A tryptophan, followed closely by three tyrosines, stands out along a helical stretch of the target, a bacterial protein containing a group II intron maturase-specific domain.

Target sequence: MNIWRNTKVEISEISKLFNAKLRGWIVYYGKYSKRSLRNTLLLIDRKLVKWLGKKHKIGYRKAVAKLKTIRQANPELFYHWKVGYS

Starting minibinder, 94 residues: MSEEEIEVDEEEVEILEEIAEDYEIFLEDLEEMGPKGPKKKKFSKAFKMLEKIERALERYRENGDSEDGFDEIVDAADELAMLLMDLFGEAMKQ

Predicted complex (target, then binder):
Amino acid sequence: MNIWRNTKVEISEISKLFNAKLRGWIVYYGKYSKRSLRNTLLLIDRKLVKWLGKKHKIGYRKAVAKLKTIRQANPELFYHWKVGYS
Amino acid sequence: MSEEEIEVDEEEVEILEEIAEDYEIFLEDLEEMGPKGPKKKKFSKAFKMLEKIERALERYRENGDSEDGFDEIVDAADELAMLLMDLFGEAMKQ
Repeated sequence: MNIWRNTKVEISEISKLFNAKLRGWIVYYGKYSKRSLRNTLLLIDRKLVKWLGKKHKIGYRKAVAKLKTIRQANPELFYHWKVGYS
Repeated sequence: MSEEEIEVDEEEVEILEEIAEDYEIFLEDLEEMGPKGPKKKKFSKAFKMLEKIERALERYRENGDSEDGFDEIVDAADELAMLLMDLFGEAMKQ
């Protein structure tokens, strides 16, 4: 199931599915190539922004602001935010 | 400007070009893990997606054009990122 197309779930459901992948990616590939890790994590955040835009029917810049607010309120929601990638 | 319909910044294009370069390197590294390549068909799909992104970026720089064309490139890059994470996650579970 492509969770990114399901805008009826809350962002916490996305974090639960995605944190397992993020942890494996960061732990293993982060030792191999920090540059590739950083770039992939930037695209993950862009994917979240686009999902928020679809869920709340708002434009890209407003979705960016919304994601920043969510992260500020819950910096541990996604694993890569917790370890300082953002 | 009433809405965020502004054309794409040069910096954003540079970020996508850097991402495409990184993904090419990453795919080559994953492919070199061996002829065990039970994932060769997924690699072929990933390389084709990357090639499309690179061509679209070149066309975008030549035309200097629409926000819609840039958004399609970003969507393709997002999809490739997801595919790469799936490929890597499967390899990690082996």

All structures and effects described here come from computation, not from experiment. Each design is made from the best so far, the incumbent, and compared with it.

The first design changes the binder's second helix by I to L at position 19, E to H at 21 and D to E at 22, and its fourth by M to L at 92. The starting binder has no reliable placement on the target, so the old residues have no assignable contacts. Predicted affinity falls, and the placement remains uncertain.

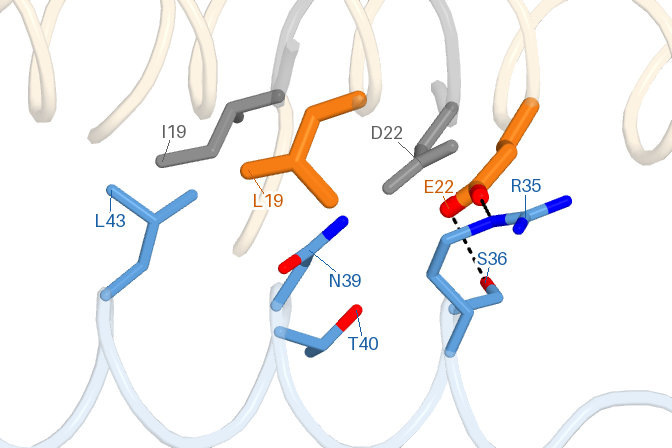
D to E at position 22 and I to L at 19 near target R35, S36, N39 and L43, with old side chains gray, new ones orange and target residues blue. Only one of the repeated predictions is pictured each time, with dashes for its possible hydrogen bonds; the discussion ignores those that don't recur across predictions.

The second design pairs I to M at position 19 with F to H at 88, in the fourth helix. It underperforms in silico, with no dependable interface to explain why.

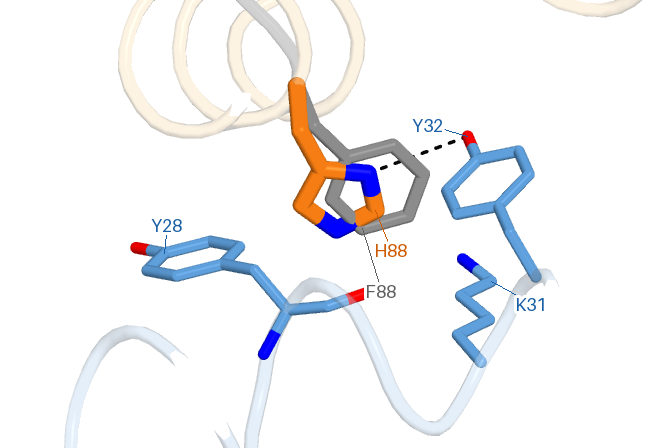
F to H at position 88 near target Y28, K31 and Y32, with the old binder overlaid on the new pose.

Next come E to M at position 4, E to L at 18, D to P at 78 and F to D at 88. A weaker binder is expected. Proline may disturb the fourth helix, but no trustworthy contacts support an explanation.

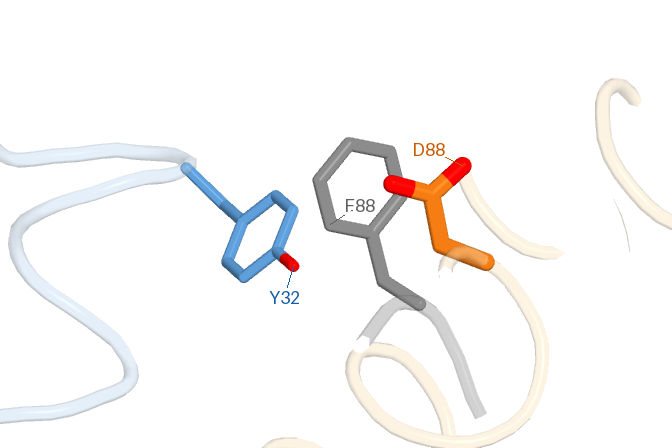
F to D at position 88 near target Y32, with the old binder overlaid on the new pose.

The fourth design removes two negative charges from the second helix, through E to Q at position 18 and D to S at 22. Predicted affinity drops, and the complex is too uncertain to interpret.

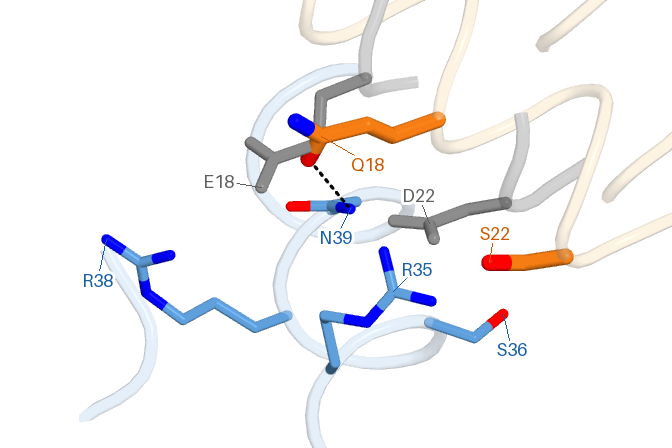
D to S at position 22 and E to Q at 18 near target R35, S36, R38 and N39.

The fifth design combines I to A at position 6, D to H at 22, and A to I at both 77 and 81. Predicted affinity rises, and all four edits pass into a new incumbent with a defined interface. Binder H22 rests against target S36, while I77 and I81 on the fourth helix meet target L43 and T40, respectively. Binder A6 makes no lasting contact. The isoleucines plausibly fill space that alanine cannot reach, though no edit is tested alone.

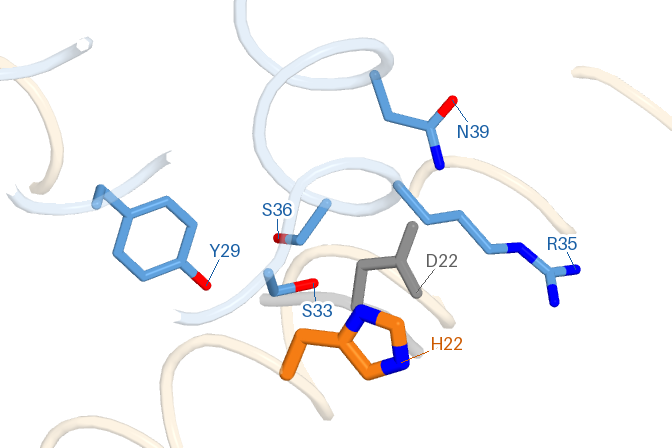
D to H at position 22 near target Y29, S33, R35 and S36.

The sixth design makes E to R at position 7, D to E at 29, V to L at 74 and D to E at 78. Binder E7, in a loop, has no steady partner. D29 hydrogen-bonds to target Y32, V74 touches target L43, and D78 hydrogen-bonds to target W4 while lying against K47. The design underperforms in silico and loses its defined placement. The longer acids keep their charge but may misplace their hydrogen-bonding groups.

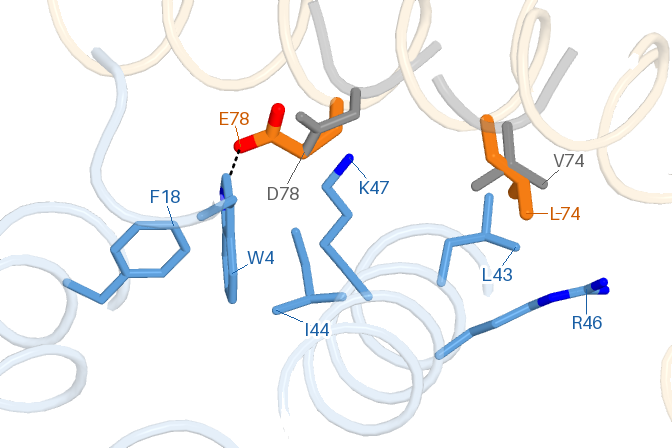
D to E at position 78 and V to L at 74 near target W4, L43, R46 and K47.

E to R at position 18 and D to T at 29 replace the acids that form a salt bridge with target R35 and a hydrogen bond with target Y32. Predicted affinity falls, and no reliable complex emerges. Repulsion between the arginines is a reasonable suspect, as is loss of the hydrogen bond.

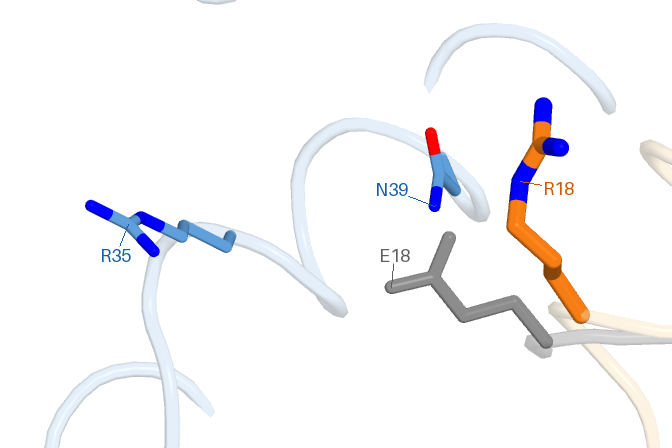
E to R at position 18 near target R35 and N39.

The eighth design makes I to E at position 15, I to M at 19, V to L at 74 and M to I at 85. In the incumbent, I15 touches target N39, I19 touches N39 and L43, V74 touches L43, and M85 lies against K21, L22 and W25. The result is expected to be a much stronger binder and becomes the incumbent.

Binder E15 now forms a salt bridge with target R35, and M19 spreads across target S36, N39, T40 and L43. Binder L74 leans on target R46, and I85 nestles among target F18, K21 and W25. Elsewhere, binder H22 gains contact with target S33, I25 with Y32, and D75 forms a salt bridge with R46. In exchange, binder F26 loses a backbone hydrogen bond to target Y32, E67 its salt bridge with K50, and F70 its contact with R46. Better charge pairing and nonpolar fit probably both contribute. The credit belongs to the set, since M19 and L74 each appear earlier in unsuccessful combinations.

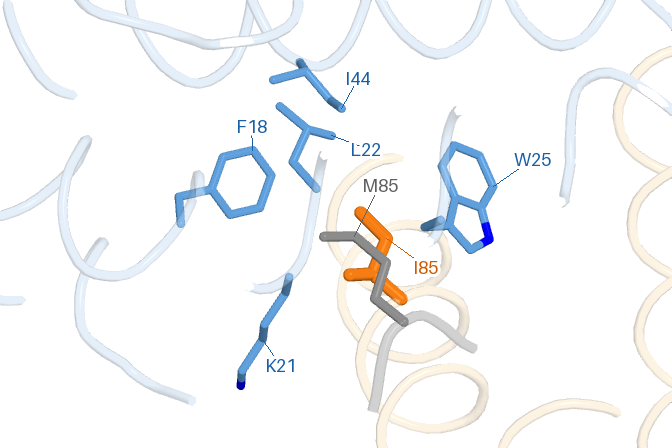
M to I at position 85 near target F18, K21, L22 and W25.

The ninth design makes M to S at position 1 and F to H at 88. Binder M1 has no regular partner, whereas F88 covers target G24, W25 and Y28. It outperforms the incumbent in silico, and both edits are kept. H88 touches the same residues and S1 remains free, so the contacts do not explain the gain. H88 is also part of the unsuccessful second design, a reminder that an edit discarded in one setting can be accepted in another.

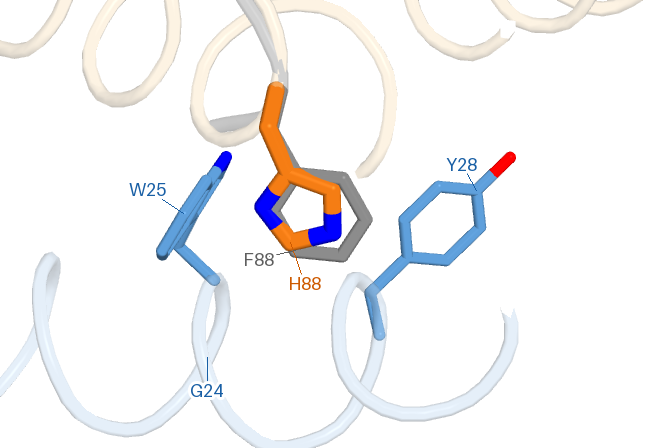
F to H at position 88 near target G24, W25 and Y28.

D to E at position 71 and I to K at 85 both alter the fourth helix. Binder D71 forms salt bridges with target R46 and K50, plus a backbone hydrogen bond with R46, and I85 sits among target F18, K21 and W25. Predicted affinity falls sharply, leaving the placement uncertain. Lysine probably suits this site poorly, bringing a charge among aromatic rings and beside another lysine, though the longer acid may also matter.

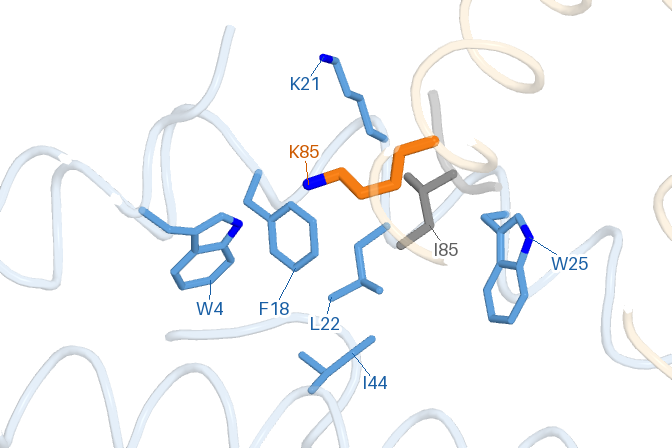
I to K at position 85, overlaid on the earlier pose near target F18, K21 and W25.

The eleventh design makes E to A at position 18, F to Y at 26, D to A at 75 and I to K at 81. Binder E18 pairs with target R35, and D75 with R46 and K50. F26 lies against target W25, Y28, Y29 and Y32, and I81 against T40, L43 and I44. A much weaker binder is expected, with no settled orientation. Removing salt bridges while pushing a charge into a largely nonpolar patch could account for this.

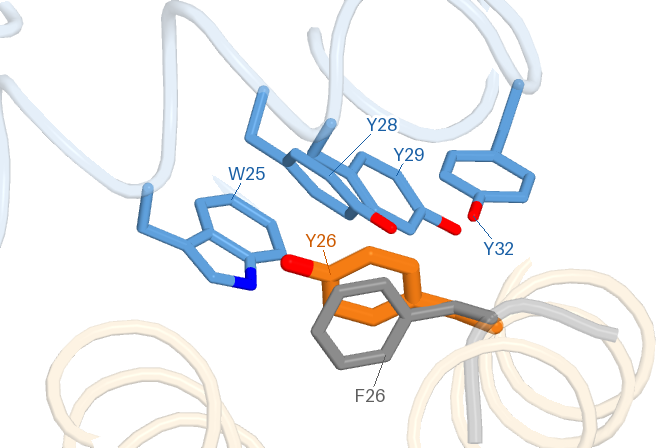
F to Y at position 26, overlaid on the earlier pose near target W25, Y28, Y29 and Y32.

The twelfth design stays within the second helix: L to F at position 16, E to R at 18, M to E at 19 and I to V at 25. Binder L16 grazes target L43, E18 pairs with R35, M19 touches N39 and T40, and I25 touches Y32. It underperforms by a wide margin in silico and cannot be placed reliably. Arginine again may repel target R35, and glutamate may be a poor substitute for methionine's packing.

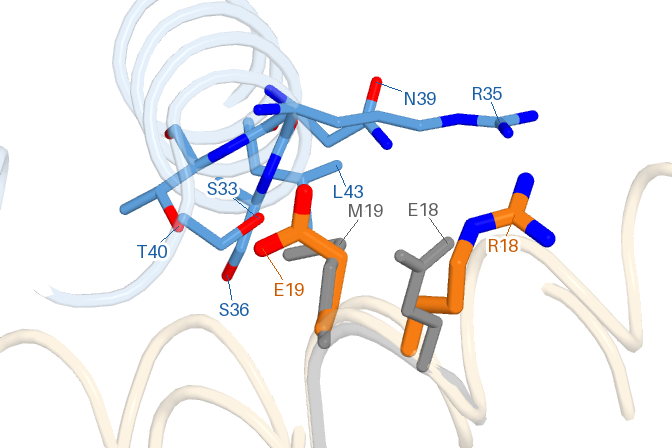
M to E at position 19 and E to R at 18, overlaid on the earlier pose near target R35, N39 and T40.

Next are L to Q at position 16, D to A at 29, D to E at 71 and I to V at 85. The old residues, in order, brush target L43, hydrogen-bond to Y32, pair with R46 and K50, and fit against F18, K21 and W25. Predicted affinity falls steeply, and the interface becomes ill-defined. Alanine cannot supply the side-chain hydrogen bond, and valine may leave a gap. E71 now features in two large losses, although neither isolates it.

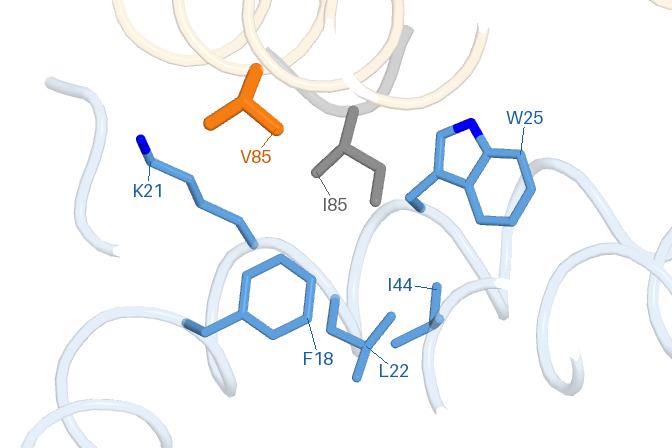
I to V at position 85, overlaid on the earlier pose near target F18, K21 and W25.

The fourteenth design makes E to M at position 15, M to K at 19, F to Y at 26 and D to A at 78. Binder E15 pairs with target R35, M19 touches N39 and T40, and F26 meets the aromatic cluster around W25. D78 pairs with target R46 and rests on L43 and K47. This is expected to be a far weaker binder.

Binder M15 has no steady partner, and A78 only skims target L43 and K47. K19 lies against target N39 and L43, while Y26 hydrogen-bonds to W25 and retains the tyrosine contacts. Binder H22 also loses target S33, and D71 its backbone hydrogen bond with R46. The new hydrogen bond apparently cannot offset the lost salt bridges and a charge placed beside leucine.

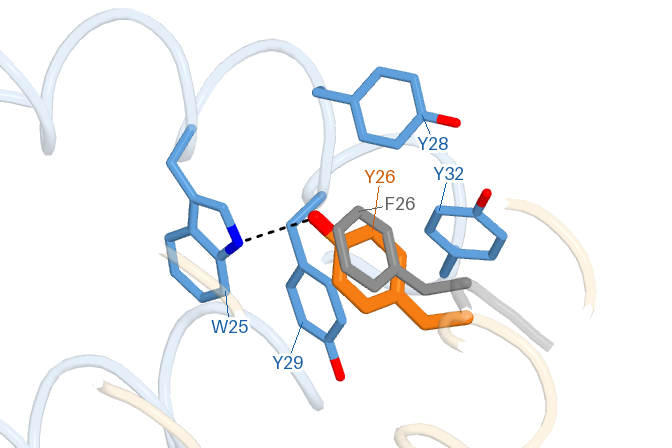
F to Y at position 26 near target W25, Y28, Y29 and Y32.

F to L at position 26 and D to Q at 29 replace the ring that meets the target's aromatic cluster and the acid that hydrogen-bonds to its Y32. A large fall in predicted affinity follows, without a dependable complex. Leucine likely covers the cluster less well than a flat ring, and glutamine alters both reach and charge.

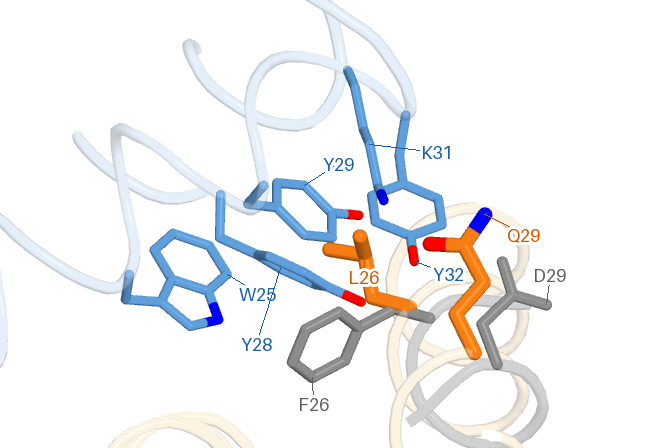
F to L at position 26 and D to Q at 29, overlaid on the earlier pose near target W25, Y28, Y29 and Y32.

The sixteenth design makes E to Q at position 18, H to F at 22, L to V at 74 and I to M at 85. Binder E18 pairs with target R35, H22 touches S33 and S36, L74 touches R46, and I85 meets F18, K21 and W25. It greatly underperforms in silico, and its placement is unresolved. Possible causes include the lost charge, a nonpolar ring beside serines, and the reversal of two edits from the eighth design.

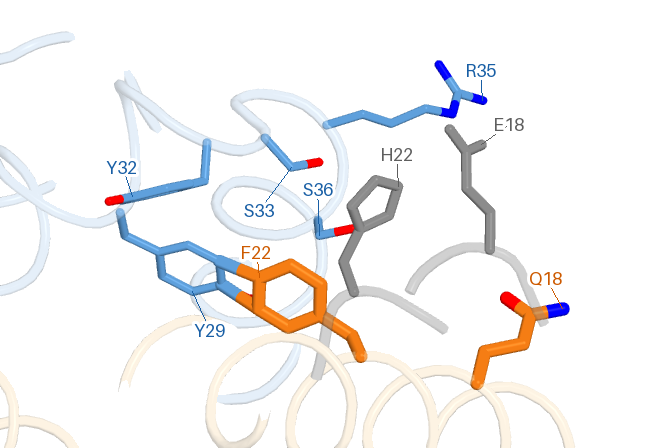
H to F at position 22 and E to Q at 18 near target Y32, S33, R35 and S36.

The ninth design is therefore the best overall, with predicted affinity far above that of the start. It carries A6, H22, I77 and I81 from the fifth design, E15, M19, L74 and I85 from the eighth, and its own S1 and H88.

Final sequence: SSEEEAEVDEEEVEELEEMAEHYEIFLEDLEEMGPKGPKKKKFSKAFKMLEKIERALERYRENGDSEDGFDEILDAIDELIMLLIDLHGEAMKQ

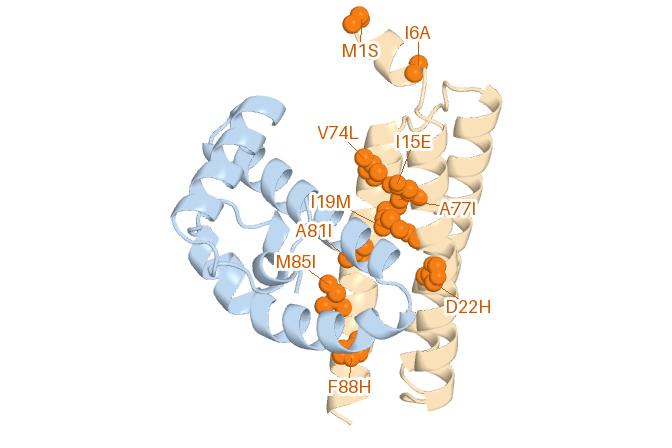
The whole final complex, with the target pale blue, the binder pale orange and side chains that differ from the start as orange spheres.

The predictions favor a binder whose second and fourth helices present a nonpolar center bordered by acids. In the center, binder F26 meets the target's aromatic cluster, I85 fits beside target F18 and W25, and M82 touches target W4, F18 and K47. Binder M19, I77 and I81 supply sizable nonpolar side chains around target T40 and L43, with L74 against target R46. Polar rings suit the neighboring sites: binder H22 by the target serines, Y23 hydrogen-bonding to target T40, and H88 over target G24, W25 and Y28.

At the border, the favored acids are binder E15 and E18 for target R35, D71, D75 and D78 for the target's R46 and K50 patch, D86 for target K21, and D29 for target Y32. Because the edits come in groups, these preferences are inferences. Within that limit, the predictions argue against placing charges at binder positions 19, 81 and 85, replacing F26, removing or reversing the interface acids, and lengthening the aspartates at 29, 71 and 78.